Scientist: The target is a nuclear transport factor 2 family protein from Burkholderiaceae.

Target sequence: MQTNTTVVQTFYDSLATGDLAKALSCLDENIEWITMWDYRANGRGPDAVAEGVLKPFVTDWKQAALVPDRFVAQDDSVISLGRFDLVHAVTGKRAVGRYAHAWTVKGGRIVRFEQFIDTLAVKNASH

Starting binder: MEDDDDEAERRRMAEAKKLIKKMIKIAKKLGPDAYKKVLEAIKELMKSGGNIDLELLQEIVYRIAVILFLFQFEQRKKR

The two are predicted to dock like this:
Amino acid sequence: MQTNTTVVQTFYDSLATGDLAKALSCLDENIEWITMWDYRANGRGPDAVAEGVLKPFVTDWKQAALVPDRFVAQDDSVISLGRFDLVHAVTGKRAVGRYAHAWTVKGGRIVRFEQFIDTLAVKNASH
Amino acid sequence: MEDDDDEAERRRMAEAKKLIKKMIKIAKKLGPDAYKKVLEAIKELMKSGGNIDLELLQEIVYRIAVILFLFQFEQRKKR
């Protein structure tokens, strides 16, 4: 039986492997994706996530690590805490900080994502 | 002891190499252009990186991931 934390971990692992198809298959067709930074899904669904968040992110950052170090799960909710370590492709500047991700999982698919992140660190490395 | 630090790095390097092999298989399934671009990127990074260490392997992993994403983004546009 796949747990809600395992679904979230599969999504992270798929991104780390560069397997976009598998990563997006973890997402519900009507997923709501809410970000704190400027990369935004315009509407619902995996295609909105891919075009508004994933594609511009991998374009802007020549090196990236997002490493979860703690999971808290209850019912449909999975919270991950971790650190990010990014290097901007144009400026060469480094952004280091922590994040929290709030995931909602139903029926083995991710139906909602909400990001909490040090947007100042990310913005400062972009200039 | 030094053996513990060396063993941990050796394990992380082994995991990175295993991941690279898996990513190359994904590139092959995407097509010859993706496969060629992945191999070229590995070759270029190996030439400029000197010794093979964990930092170089991690750079290779992310570079391959970006290549795979970009090809897959293009394929999704055609759907």

Colleague: Every structure and outcome here reflects a computed view of the interface, not a laboratory measurement.

Scientist: Take Q72I with K77E, in the binder's third helix. Q72 hydrogen-bonds to the target backbone at G18, L20 and A21, while K77 lies near the target's like-charged K55. Does the binder become less sticky?

Colleague: Yes, far less, by prediction. The variant has no reliable placement. Isoleucine's side chain cannot make those hydrogen bonds, which may outweigh any charge relief, but neither edit is isolated.

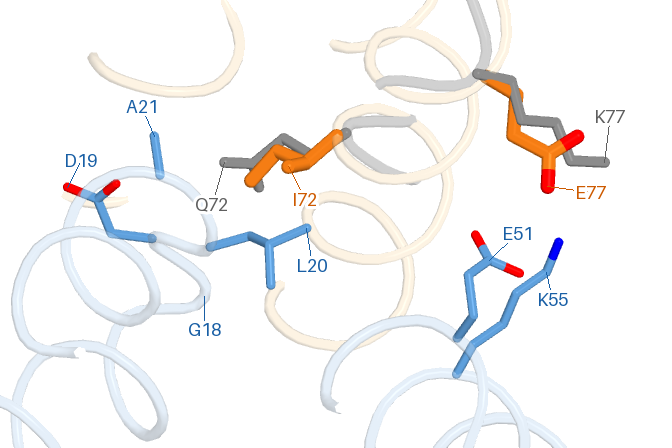
Q72I and K77E overlaid on the earlier pose near target G18, L20, A21 and K55, with old side chains gray, new ones orange and target residues blue. Each close-up shows one of several predicted models, with close polar atoms joined by dashes; a bond that most other predictions lack is treated as absent in the text.

Scientist: Binder E59 grazes target Q63, and binder F73 rests against target L20, A50, L54 and K55. Do E59R and F73H together compromise binding?

Colleague: Yes, severely in the prediction, and the docking is again uncertain. Smaller, more polar histidine may suit that greasy patch poorly, though E59R could contribute.

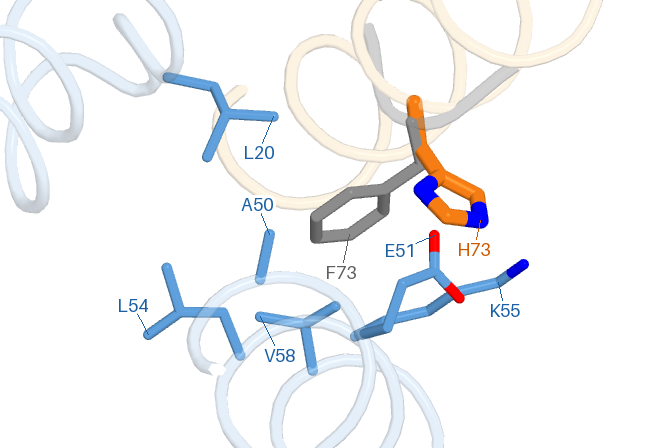
F73H overlaid on the earlier pose beside target L20, A50, L54 and K55.

Scientist: L19, in the binder's first helix, leans on target T17. Does L19Q sacrifice strength?

Colleague: No, predicted strength improves, making this the working design. Glutamine still touches T17. Meanwhile binder Y62 moves from target W61, K62 and Q63 toward A65, and binder R63 meets target K62. A polar residue may suit this edge, but the contacts offer no clear explanation.

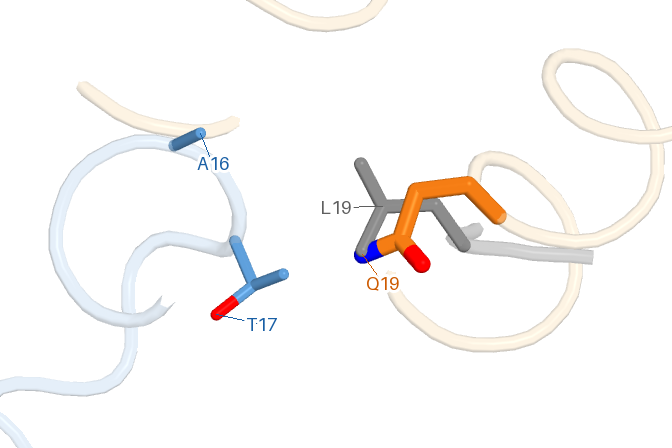
L19Q beside target A16 and T17.

Scientist: Binder R76 forms a salt bridge with target D47. Is R76Q worth pursuing?

Colleague: No, it is predicted to bind far worse. Glutamine hydrogen-bonds to D47, but a neutral amide apparently cannot replace the charge pairing.

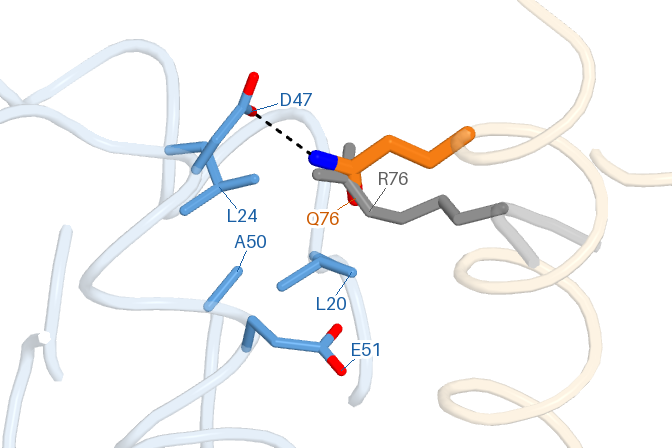
R76Q near target L24, D47 and E51.

Scientist: Binder R63 hydrogen-bonds to target Q63 and lies against K62 despite their like charges. R79, at the binder's tail, has no lasting contact. Should R63E with R79L go into affinity maturation?

Colleague: No, the pair seems to undermine predicted binding badly. Neither new residue holds on to the target, and binder V66 loses target K62 and Q63. Arginine's reach may matter more than its charge clash, though R79L clouds that inference.

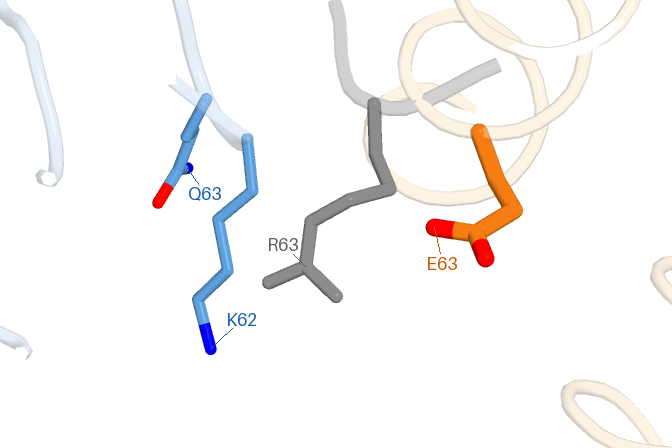
R63E near target K62 and Q63.

Scientist: In the working design, binder E59 touches target Q63 and forms a salt bridge with R94. Does E59K make it less sticky?

Colleague: No, it is predicted to be about equally sticky, so E59 stays. Lysine keeps the Q63 contact without the bridge, suggesting that this ion pair is dispensable.

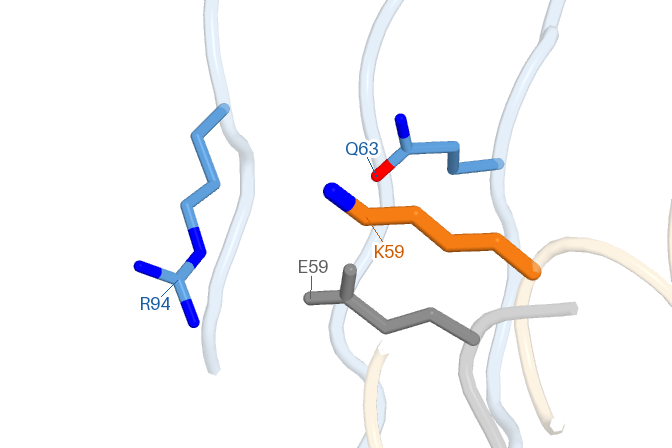
E59K near target Q63 and R94.

Scientist: Binder L70 sits against target V58. Does L70K compromise binding?

Colleague: Yes, the predicted loss is large. Lysine finds no stable contact, the binder shifts, and its Y62 leaves target A64 and A65. A charged group is probably a poor neighbor for valine's hydrocarbon surface.

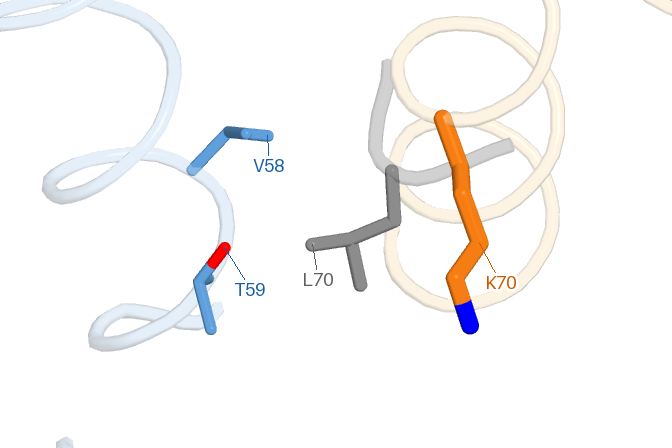
L70K near target V58 and T59.

Scientist: Binder F69 spans target L15, G18, D19, L20 and V58. Does F69L sacrifice strength?

Colleague: Yes, a great deal of predicted strength. Leucine retains only G18 and L20. It is still hydrophobic, but seems too small to bridge from L15 to V58 as the ring does.

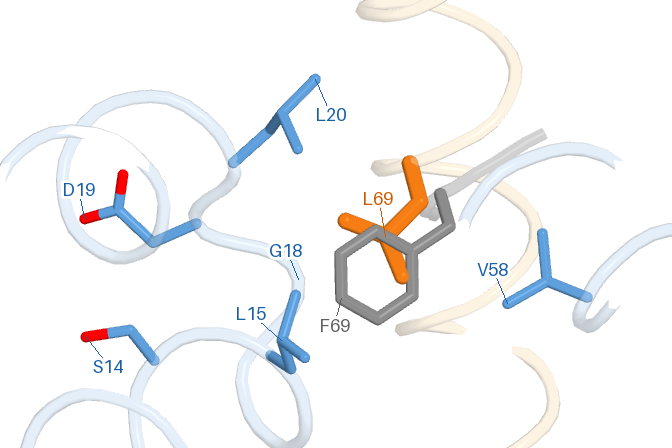
F69L among target L15, G18, D19, L20 and V58.

Scientist: Binder Y62 lies over the target strand at A64 and A65. Is Y62L worth pursuing?

Colleague: No, modelled binding is far worse. Leucine keeps only A65, and binder R63 and V66 lose contacts with target Q63. A short, branched side chain may support this end of the interface poorly.

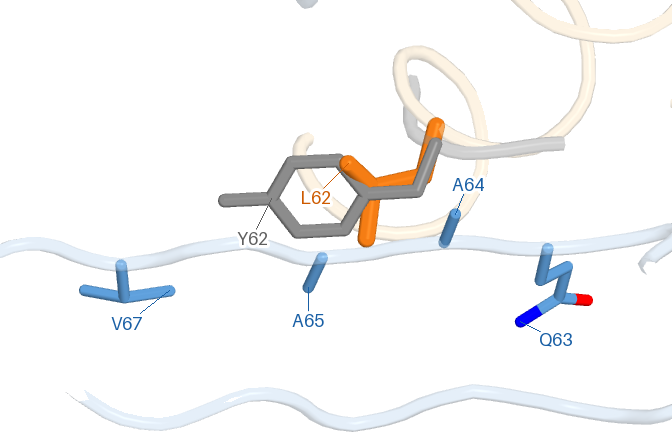
Y62L near target Q63, A64 and A65.

Scientist: Y62F removes just the hydroxyl from that same residue over target A64 and A65. Should it go into maturation?

Colleague: No, it appears to weaken predicted binding sharply. The pose shifts, the ring settles along target W61 through A64, and binder R63 loses target K62 and Q63. A polar tip may help set the position, although the working design shows no hydrogen bond from that hydroxyl.

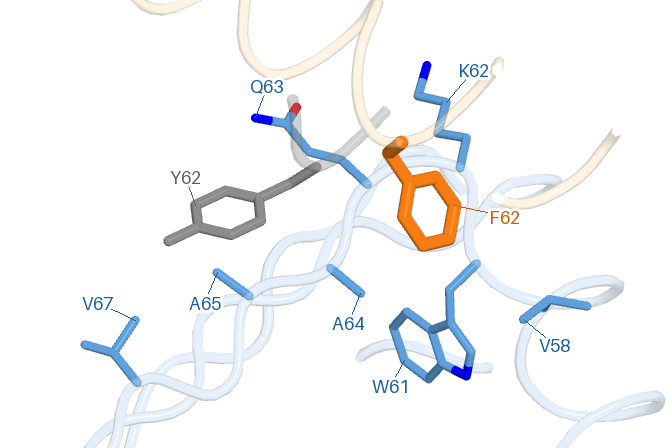
Y62F beside target W61, K62, Q63 and A64.

Scientist: Consider R63H with F69Y. Binder R63 contacts target K62 and Q63, while F69 covers the patch around target L15, L20 and V58. Does the binder become less sticky?

Colleague: Yes, much less in the prediction. Tyrosine adds a hydrogen bond to the backbone of target L15, but histidine makes no persistent contact, the pose shifts, and binder V66 leaves target V58. Either edit could be responsible.

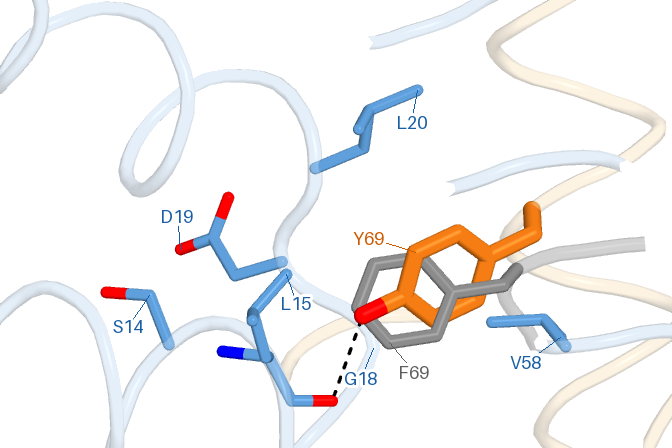
F69Y among target L15, G18, L20 and V58.

Scientist: I26, in the binder's first helix, now has no consistent contact, and binder A65 only brushes target L15 through G18. Do I26Q and A65P together compromise binding?

Colleague: No, they are a predicted improvement, and both join L19Q in the working design. Glutamine reaches target D19, and proline nestles against A16. Binder Y62 gains target Q63 and D85, plus a backbone-to-backbone hydrogen bond with A64. Proline often disrupts helices, but here it might favor a useful local shape. The credit belongs to the pair.

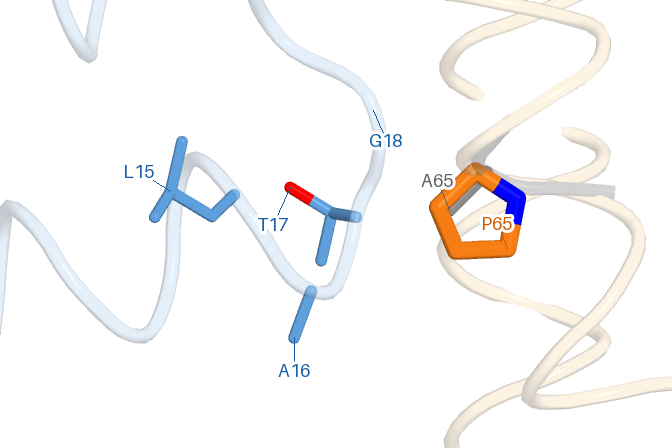
A65P beside target L15, A16, T17 and G18.

Scientist: So binder Y62 now touches target Q63, A64, A65 and D85. Does Y62K sacrifice strength?

Colleague: No, predicted strength is roughly preserved, and tyrosine stays. Lysine keeps those contacts and the backbone bond. It adds a salt bridge to target D85, perhaps offset by nearby R94. A long side chain with a polar end seems sufficient in this setting.

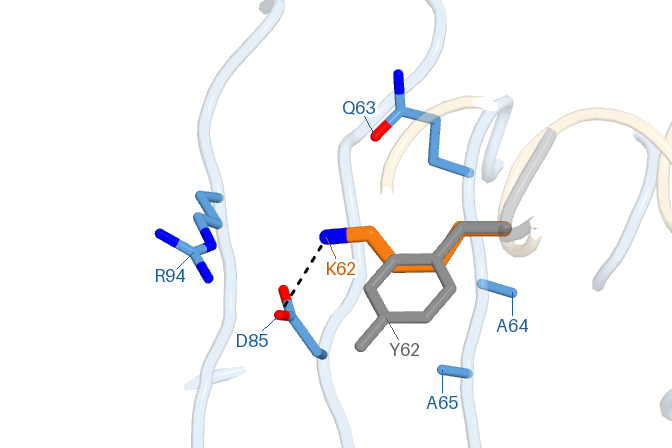
Y62K near target Q63, A64, A65, D85 and R94.

Scientist: Binder F73 fits against target L20, A50, L54, K55 and V58. Is F73Y worth pursuing?

Colleague: No, it is expected to bind worse. Tyrosine picks up target E51 but gives up L54 and V58, and binder Y62 loses its backbone bond to target A64. The hydroxyl may draw the ring away from the hydrophobic surface, consistent with the design carrying histidine here.

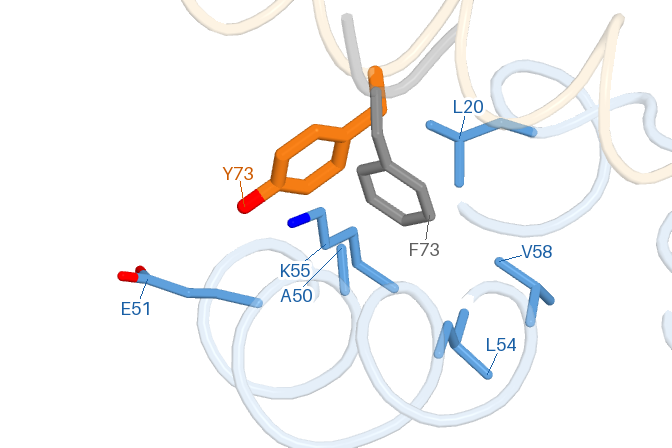
F73Y among target L20, A50, E51, L54, K55 and V58.

Scientist: Now pair Y62K with R63H. Binder Y62 runs along target Q63 to A65 and meets D85. Binder R63 touches target K62 and Q63, hydrogen-bonding to the K62 backbone. Should this go into maturation?

Colleague: No, it seems to reduce predicted binding. Lysine again pairs with target D85. Histidine keeps the backbone bond and Q63 contact but no longer lies against target K62. Since Y62K alone changes little, the shorter histidine is the likely cause.

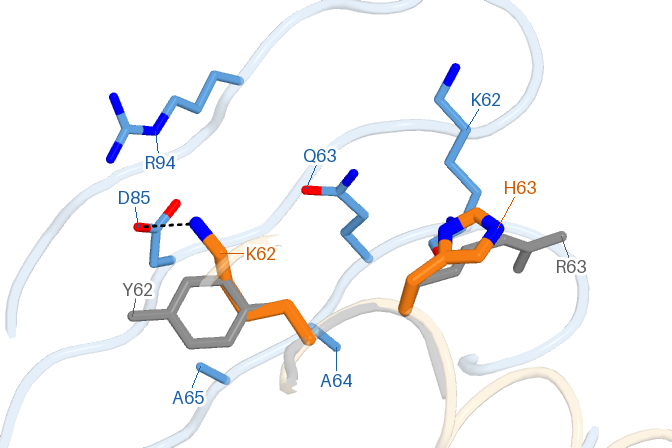
Y62K and R63H near target K62, Q63, A64 and D85.

Scientist: What about Y62I with P65N? Binder Y62 holds the target strand around A64, and P65 touches target A16. Does the binder become less sticky?

Colleague: Yes, far less by prediction, and it docks differently. Isoleucine ends up at target T17, while asparagine hydrogen-bonds to the T17 backbone and touches G18 and D19. Losing the strand contacts may explain the drop, but the edits cannot be separated.

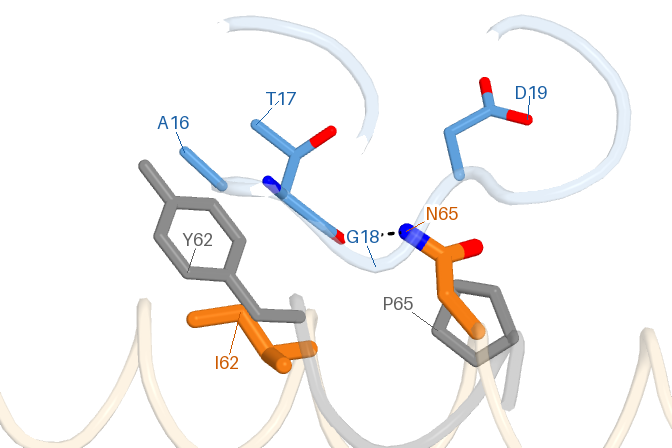
Y62I and P65N near target A16, T17, G18 and D19, with the old binder overlaid on the new pose.

Scientist: Which design comes out best overall?

Colleague: The one carrying L19Q, I26Q and A65P. Its predicted binding is far better than the starting binder's, and its interface is modelled with confidence.

Its sequence is: MEDDDDEAERRRMAEAKKQIKKMIKQAKKLGPDAYKKVLEAIKELMKSGGNIDLELLQEIVYRIPVILFLFQFEQRKKR

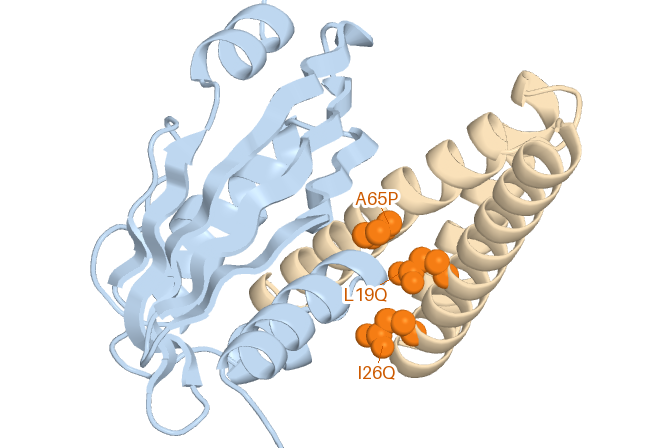
The final complex, with the target pale blue, the binder pale orange and side chains that differ from the start as orange spheres.

Scientist: What does this target want from a binder?

Colleague: The predictions favor a hydrophobic core on the binder's third helix, with F69 and F73 covering target L15, L20, L54 and V58, and V66 and L70 against V58. Around it, they favor binder Q72 bonding to the target backbone at G18 and L20, and R76 pairing with target D47. Along the target strand, they favor arginine at binder position 63 and a long, polar-tipped residue at 62, either tyrosine or, in the final background, lysine. Near target A16 through D19, they favor binder Q19, plus Q26 and P65 together.

They argue against shrinking F69, adding polarity at binder position 70 or 73, neutralizing R76, shortening R63, or putting a purely hydrophobic residue at binder position 62.